# Fitting a nanobody to an acidic, loop-rich site

How does a binder grip loops rich in aspartate, glutamate and glycine? Carboxylates are costly to strip of water without a polar partner, and glycine offers only backbone. This site, which also includes tyrosines, belongs to a Kushneria protein containing an ABC-type transport auxiliary lipoprotein component domain.

Target: MMKQLLHASYRSAALVMVALLAGCAGQATEFHRYTLPLADQRPAEPGVSLPDSAPTVAVSSVRLADYLDGQGVVYQTSDIEVNEAQTNLWADNLSAQLTRSLQRTLGDQLSDHRVLGETLAGDRADTGVRVTLSRFQGRYDGLAVLAGQYQLRDAGGNLLTQQHFDLQRPLEDDGYPALVRTLSQGWESVGEQIAAEITRQERSNAGADASANRSPAPSTQSAPAGSPRGTDGS

Starting nanobody: ELQLVESGGGLVQAGGSLTVSCAASGFIFSNFAMHWSRQAPGKERELVATIKTSGSTKYADTVKGRFTISRDNAKNTLYLQMNSLKPEDTAMYYCARRDQYDDDLYYWGQGTQVTVSG

All structures and binding outcomes here are computed predictions, untested by experiment. Numbering is sequential along each chain, not by an antibody scheme. Each round edits the incumbent, the best binder so far.

## CDR1 and its neighbours along the acidic loops

Q: Round 1 is Ile28Tyr + Phe32Asn + Thr53Asn. In CDR1, Ile28 grazes target Asp141 and Phe32 rests against Asp141 and Gly142. CDR2's Thr53 hydrogen-bonds to the target's Leu171 backbone. What happens?

A: Predicted binding is greatly reduced, and no reliable pose emerges. Losing the ring that covers the target loop may contribute.

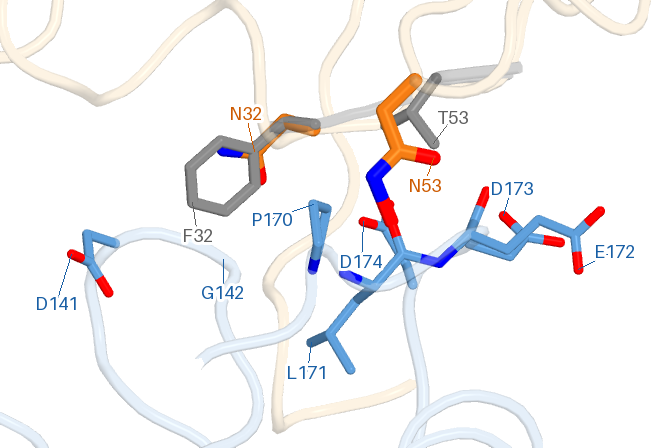
Thr53Asn and Phe32Asn near target Leu171 and Asp141, with old side chains gray, new ones orange and target residues blue. Here and below, any dashes link polar atoms that lie close in one sampled model; the description keeps to bonds found in a majority of the models.

Q: Round 2 is Asn31Met + Lys52Arg + Gln100Ser. Asn31 hydrogen-bonds to the target's Asp141 backbone, Lys52 forms a salt bridge with target Asp173, and CDR3's Gln100 makes only glancing contacts. How does it compare?

A: Predicted binding is essentially unchanged, so the incumbent stays. In a different pose, Met31 meets target Tyr75, Gly175 and Tyr176, perhaps offsetting the lost salt bridge.

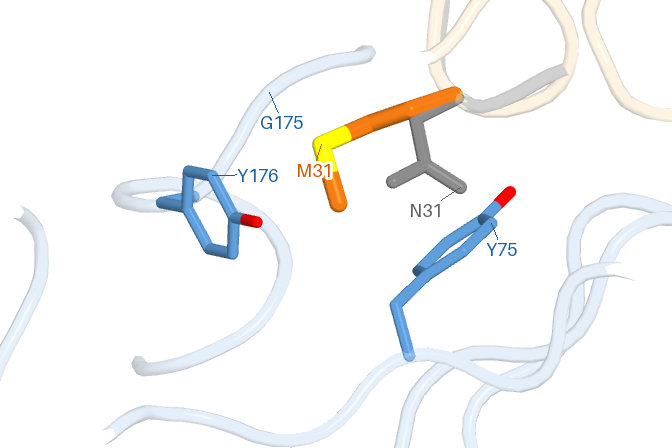
Asn31Met beside target Tyr75, Gly175 and Tyr176, with the old binder overlaid on the new pose.

Q: Round 3 is Asn31Gly + Phe32Arg + Tyr101Phe. Asn31 and Phe32 hold the target's Asp141 loop. CDR3's Tyr101 lies against target Tyr75, Gly138 and Tyr176 and hydrogen-bonds to the Arg139 backbone. What follows?

A: The variant underperforms badly in silico. No dependable pose shows why, though two adjacent loop contacts are altered together.

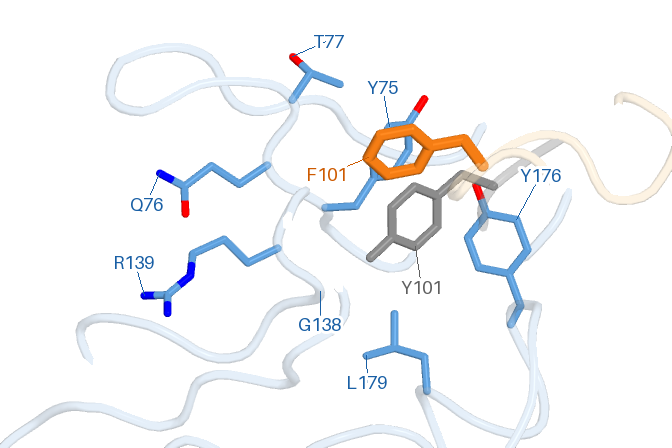
Tyr101Phe overlaid on the earlier pose, near target Tyr75, Arg139 and Tyr176.

Q: Round 4, Asn31Phe + Lys52Tyr + Tyr101Asp, replaces the partners of target Asp141, Asp173 and Tyr75, respectively. What is the effect?

A: Predicted binding is reduced, with the pose uncertain. Removing a positive charge and adding a negative one plausibly suits this acidic site poorly.

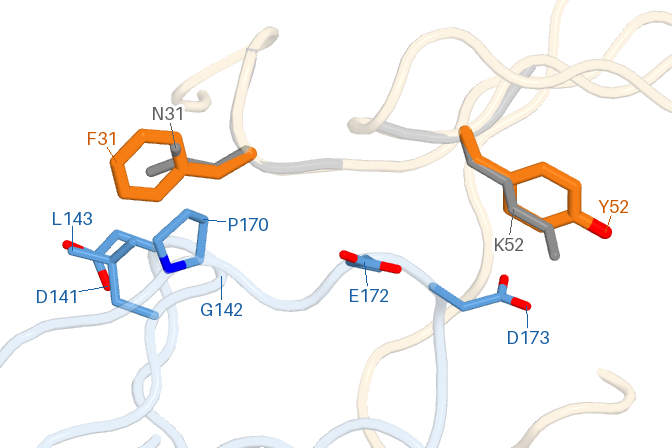
Asn31Phe and Lys52Tyr overlaid on the earlier pose, near target Asp141 and Asp173.

Q: Round 5 is Ile28Met + Phe32Ile + Lys52Phe. Ile28 and Phe32 touch target Asp141, while Lys52 pairs with target Asp173. How do these hydrophobic replacements fare?

A: They underperform by a wide margin in silico. The binder cannot be placed reliably, but phenylalanine cannot form lysine's salt bridge, a possible cost.

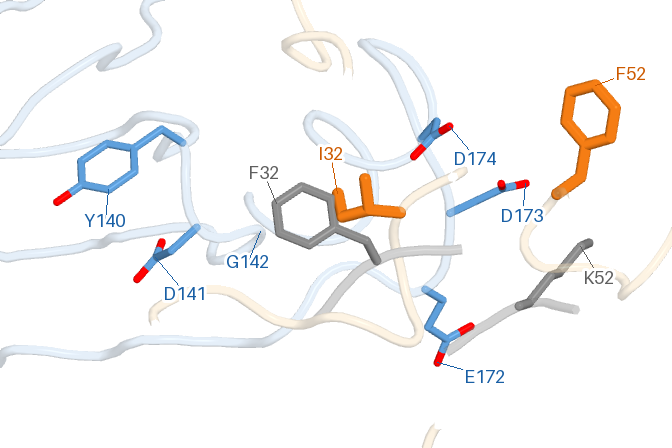
Phe32Ile and Lys52Phe near target Asp141, Gly142 and Asp173.

Q: Round 6 is Phe32Lys + Thr53Val + Gln100Leu. Phe32 covers target Gly142, Thr53 bonds to target Leu171, and Gln100 brushes both. What results?

A: Predicted binding is reduced. Val53 and Leu100 gain backbone hydrogen bonds to target Glu172 and Gly175, but Lys32 only skims the Asp141 loop. The gains may not repay the lost aromatic packing.

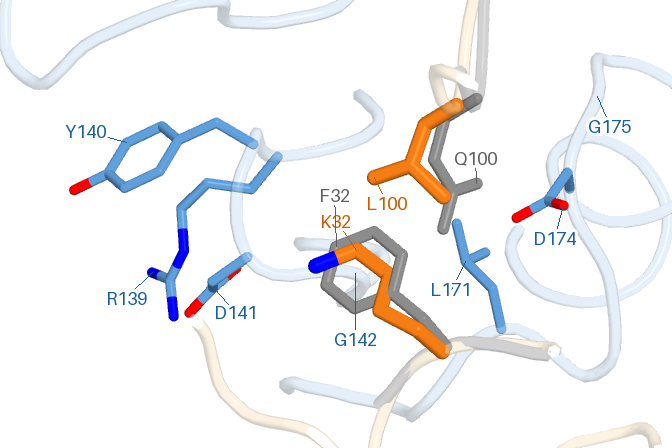
Gln100Leu and Phe32Lys near target Tyr140, Asp141 and Gly175.

Q: Round 7 is Asn31Tyr + Gln100Arg + Tyr101Phe. Asn31 and Tyr101 both hydrogen-bond to target backbone, while Gln100 touches lightly. How does this variant do?

A: It falls far below the incumbent in silico. Without a trustworthy pose, the contacts offer no explanation.

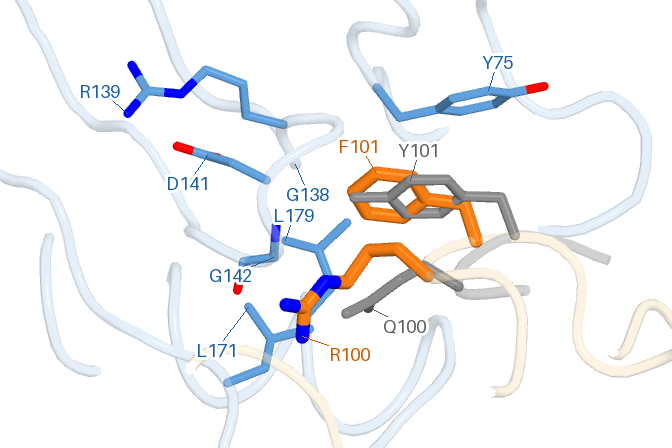
Tyr101Phe and Gln100Arg overlaid on the earlier pose, near target Tyr75, Arg139 and Gly142.

## Around target Asp174

Q: Round 8 is Ala33Asp + Arg98His. CDR1's Ala33 just reaches target Asp173 and Asp174, and CDR3's Arg98 leans on Asp174. What changes?

A: Predicted binding is reduced. The pose shifts, and although His98 hydrogen-bonds to target Asp174, binder His35 loses that bond. Asp33 finds no lasting contact, possibly repelled by the target's carboxylates.

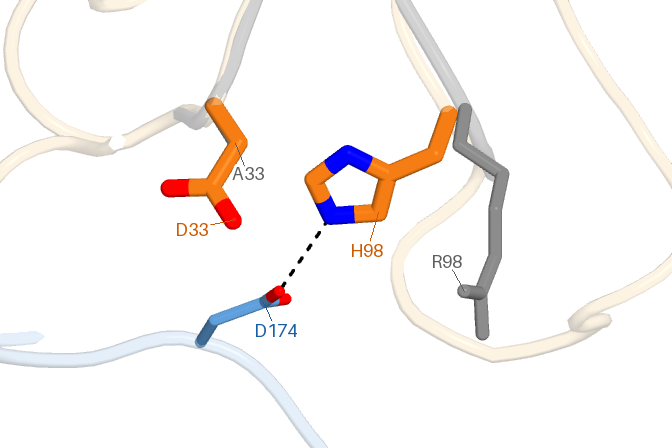
Arg98His and Ala33Asp near target Asp174, with the old binder overlaid on the new pose.

Q: Round 9, Asn31Glu + Phe32Arg + Arg98His, changes two residues on the target's Asp141 loop and one against its Asp174. What is the outcome?

A: Predicted binding is sharply reduced, leaving no credible pose. Placing glutamate beside target Asp141 may compound the loss of Phe32.

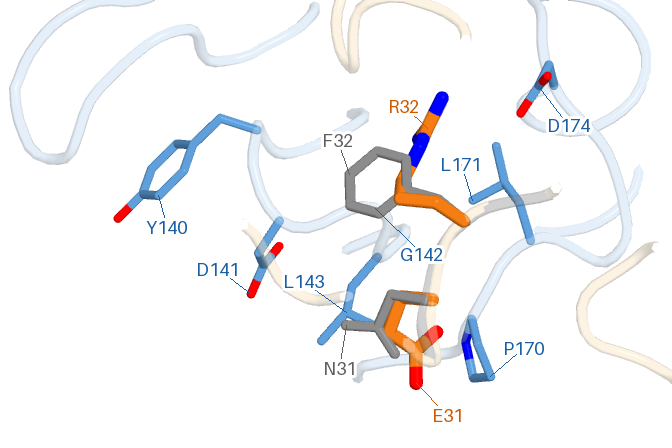
Asn31Glu and Phe32Arg overlaid on the earlier pose, near target Asp141 and Gly142.

Q: Round 10 is Ile28Pro + Ala33Val + Arg98Tyr. Ile28 and Ala33 hardly reach the target, and Arg98 rests on its Asp174. What happens?

A: The variant outperforms the incumbent in silico, and all three edits carry forward. In a shifted pose, Pro28 packs against target Asp141, Val33 against Glu172 and Asp173, and Tyr98 against Asp174 and Gly175. Binder Thr53 and Ser54 gain hydrogen bonds to target Glu172. Closer fit probably helps, though no edit is isolated.

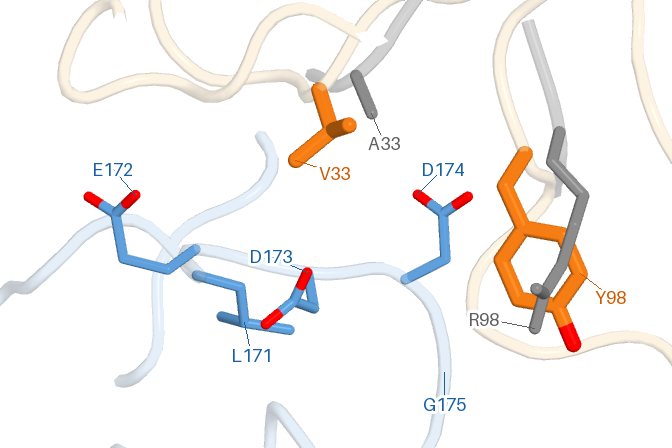
Ala33Val and Arg98Tyr along target Leu171 through Gly175.

Q: Round 11 is Asn31Asp + Tyr98Phe + Tyr101Leu. Asn31 bonds to target Asp141, Tyr98 covers target Asp174 and Gly175, and Tyr101 contacts target Tyr75 and Tyr176. How does it compare?

A: Predicted binding is greatly reduced. The pose is unresolved, but repulsion between Asp31 and target Asp141 is a candidate cause.

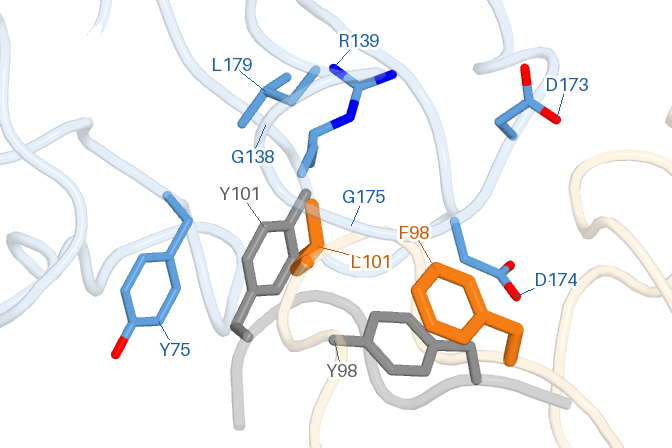
Tyr101Leu and Tyr98Phe overlaid on the earlier pose, near target Tyr75 and Asp174.

Q: Round 12 is Pro28Asn + Ser54Thr + Tyr106Lys. Pro28 sits against target Asp141, Ser54 hydrogen-bonds to target Glu172, and CDR3's Tyr106 grazes target Asp174. What follows?

A: Predicted binding is improved, making this the incumbent. The pose shifts and binder Val33 reaches target Asp174, yet hydrogen bonds to Glu172 disappear and Lys106 has no steady partner. The contacts do not explain the gain, though longer-range attraction between lysine and the acidic site might.

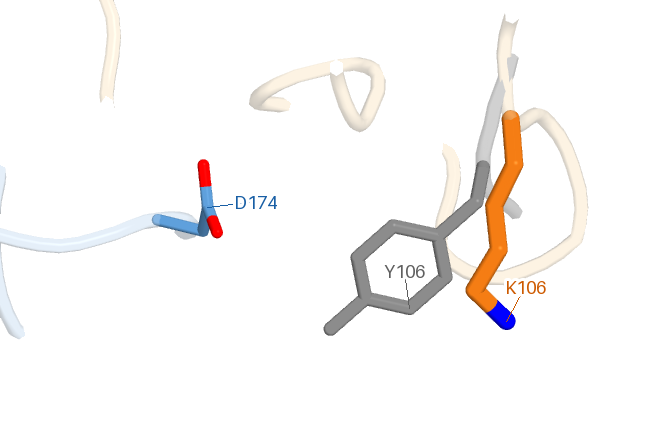
Tyr106Lys near target Asp174.

Q: Round 13 is Asn31Met + Val33Asn + Thr53Met. Asn31 and Thr53 bond to target backbone, and Val33 lies against target Asp173 and Asp174. What results?

A: The design underperforms heavily in silico. Asn33 hydrogen-bonds to target Asp173, but the methionines forfeit both bonds to backbone, and binder His35 and Tyr98 lose their hold on Asp174. These losses likely outweigh the new contacts.

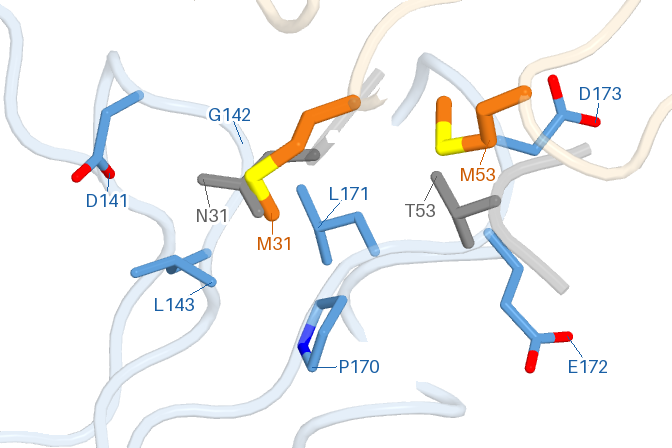
Asn31Met and Thr53Met near target Asp141, Leu143 and Leu171.

## CDR3 and the region around target Tyr176

Q: Round 14 is Thr54Ser + Tyr101Ala. Thr54 rests on target Glu172, while Tyr101 fits among target Tyr75, Gly138, Tyr176 and Leu179. What is the effect?

A: Predicted binding is improved, and both edits are kept. Restored Ser54 hydrogen-bonds to target Glu172. Ala101 makes little contact, but binder Gln100 now packs against target Tyr75 and Tyr176. Removing the ring may let CDR3 settle differently, though either edit could be responsible.

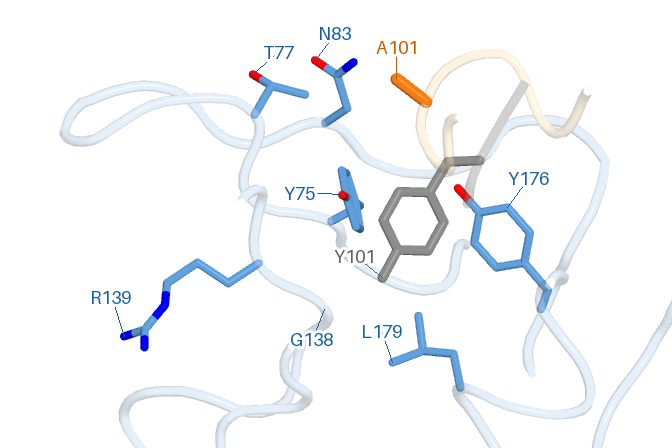
Tyr101Ala near target Tyr75, Thr77, Asn83 and Tyr176.

Q: Round 15 is Asn28Thr + Tyr98Arg. Asn28 now lies against target Asp141, and Tyr98 against target Asp174 and Gly175. How does the pair fare?

A: Predicted binding is strongly reduced. Arg98 forms a salt bridge with target Asp174, but Ser54 loses its hydrogen bond, and binder Gln100 and Asp103 stop packing against target Tyr176. Shape may matter more than charge here, although Thr28 also sits more loosely.

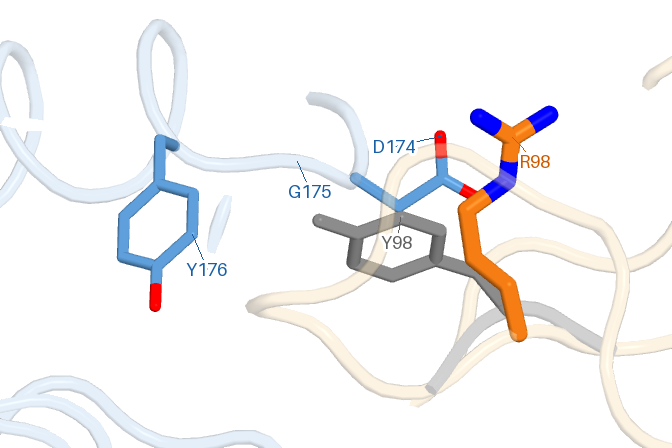
Tyr98Arg beside target Asp174, Gly175 and Tyr176.

Q: Round 16, Phe32Val + Val33Leu + Asp103Thr, replaces residues touching target Gly142, Asp173 and Tyr176, respectively. What happens?

A: The variant underperforms markedly in silico and yields no convincing pose. Shrinking one CDR1 side chain while enlarging its neighbour may spoil the fit.

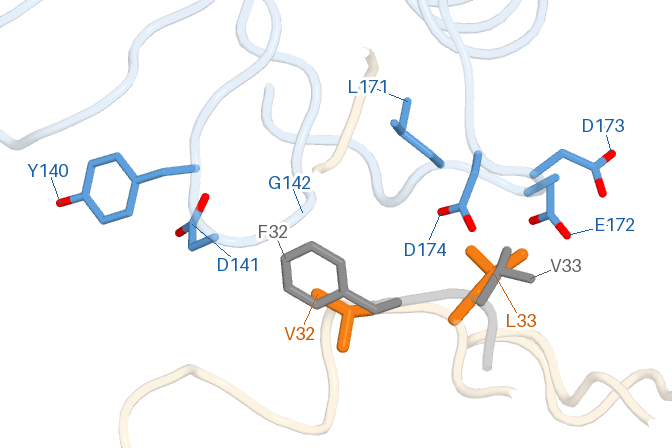
Val33Leu and Phe32Val near target Asp141, Gly142 and Asp173.

## The whole interface

The best design comes from round 14 and far outperforms the start in silico. It carries Ile28Asn + Ala33Val + Arg98Tyr + Tyr101Ala + Tyr106Lys.

Sequence: ELQLVESGGGLVQAGGSLTVSCAASGFNFSNFVMHWSRQAPGKERELVATIKTSGSTKYADTVKGRFTISRDNAKNTLYLQMNSLKPEDTAMYYCARYDQADDDLKYWGQGTQVTVSG

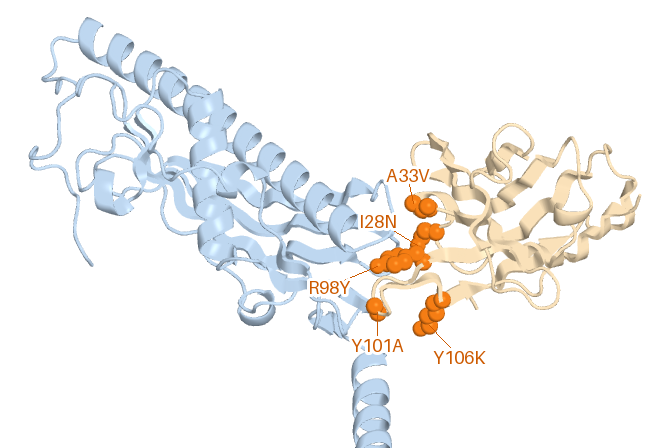
The final complex, with the target pale blue, the binder pale orange and side chains that differ from the start as orange spheres.

The predictions favor close packing on both acidic loops, secured by polar contacts. The target's Asp141 loop is served by the binder's Asn31 amide and Phe32 ring. Along target Leu171 through Gly175, compact Val33 and aromatic Tyr98 supply packing, Lys52 a salt bridge, and His35, Thr53 and Ser54 hydrogen bonds. Binder Gln100 and Asp103 cover target Tyr176, and position 101 can be small.

Because edits came in groups, these preferences remain inferences. The predictions argue against replacing Phe32, putting acids at binder positions 31 or 33, and giving up Tyr98's packing for a salt bridge.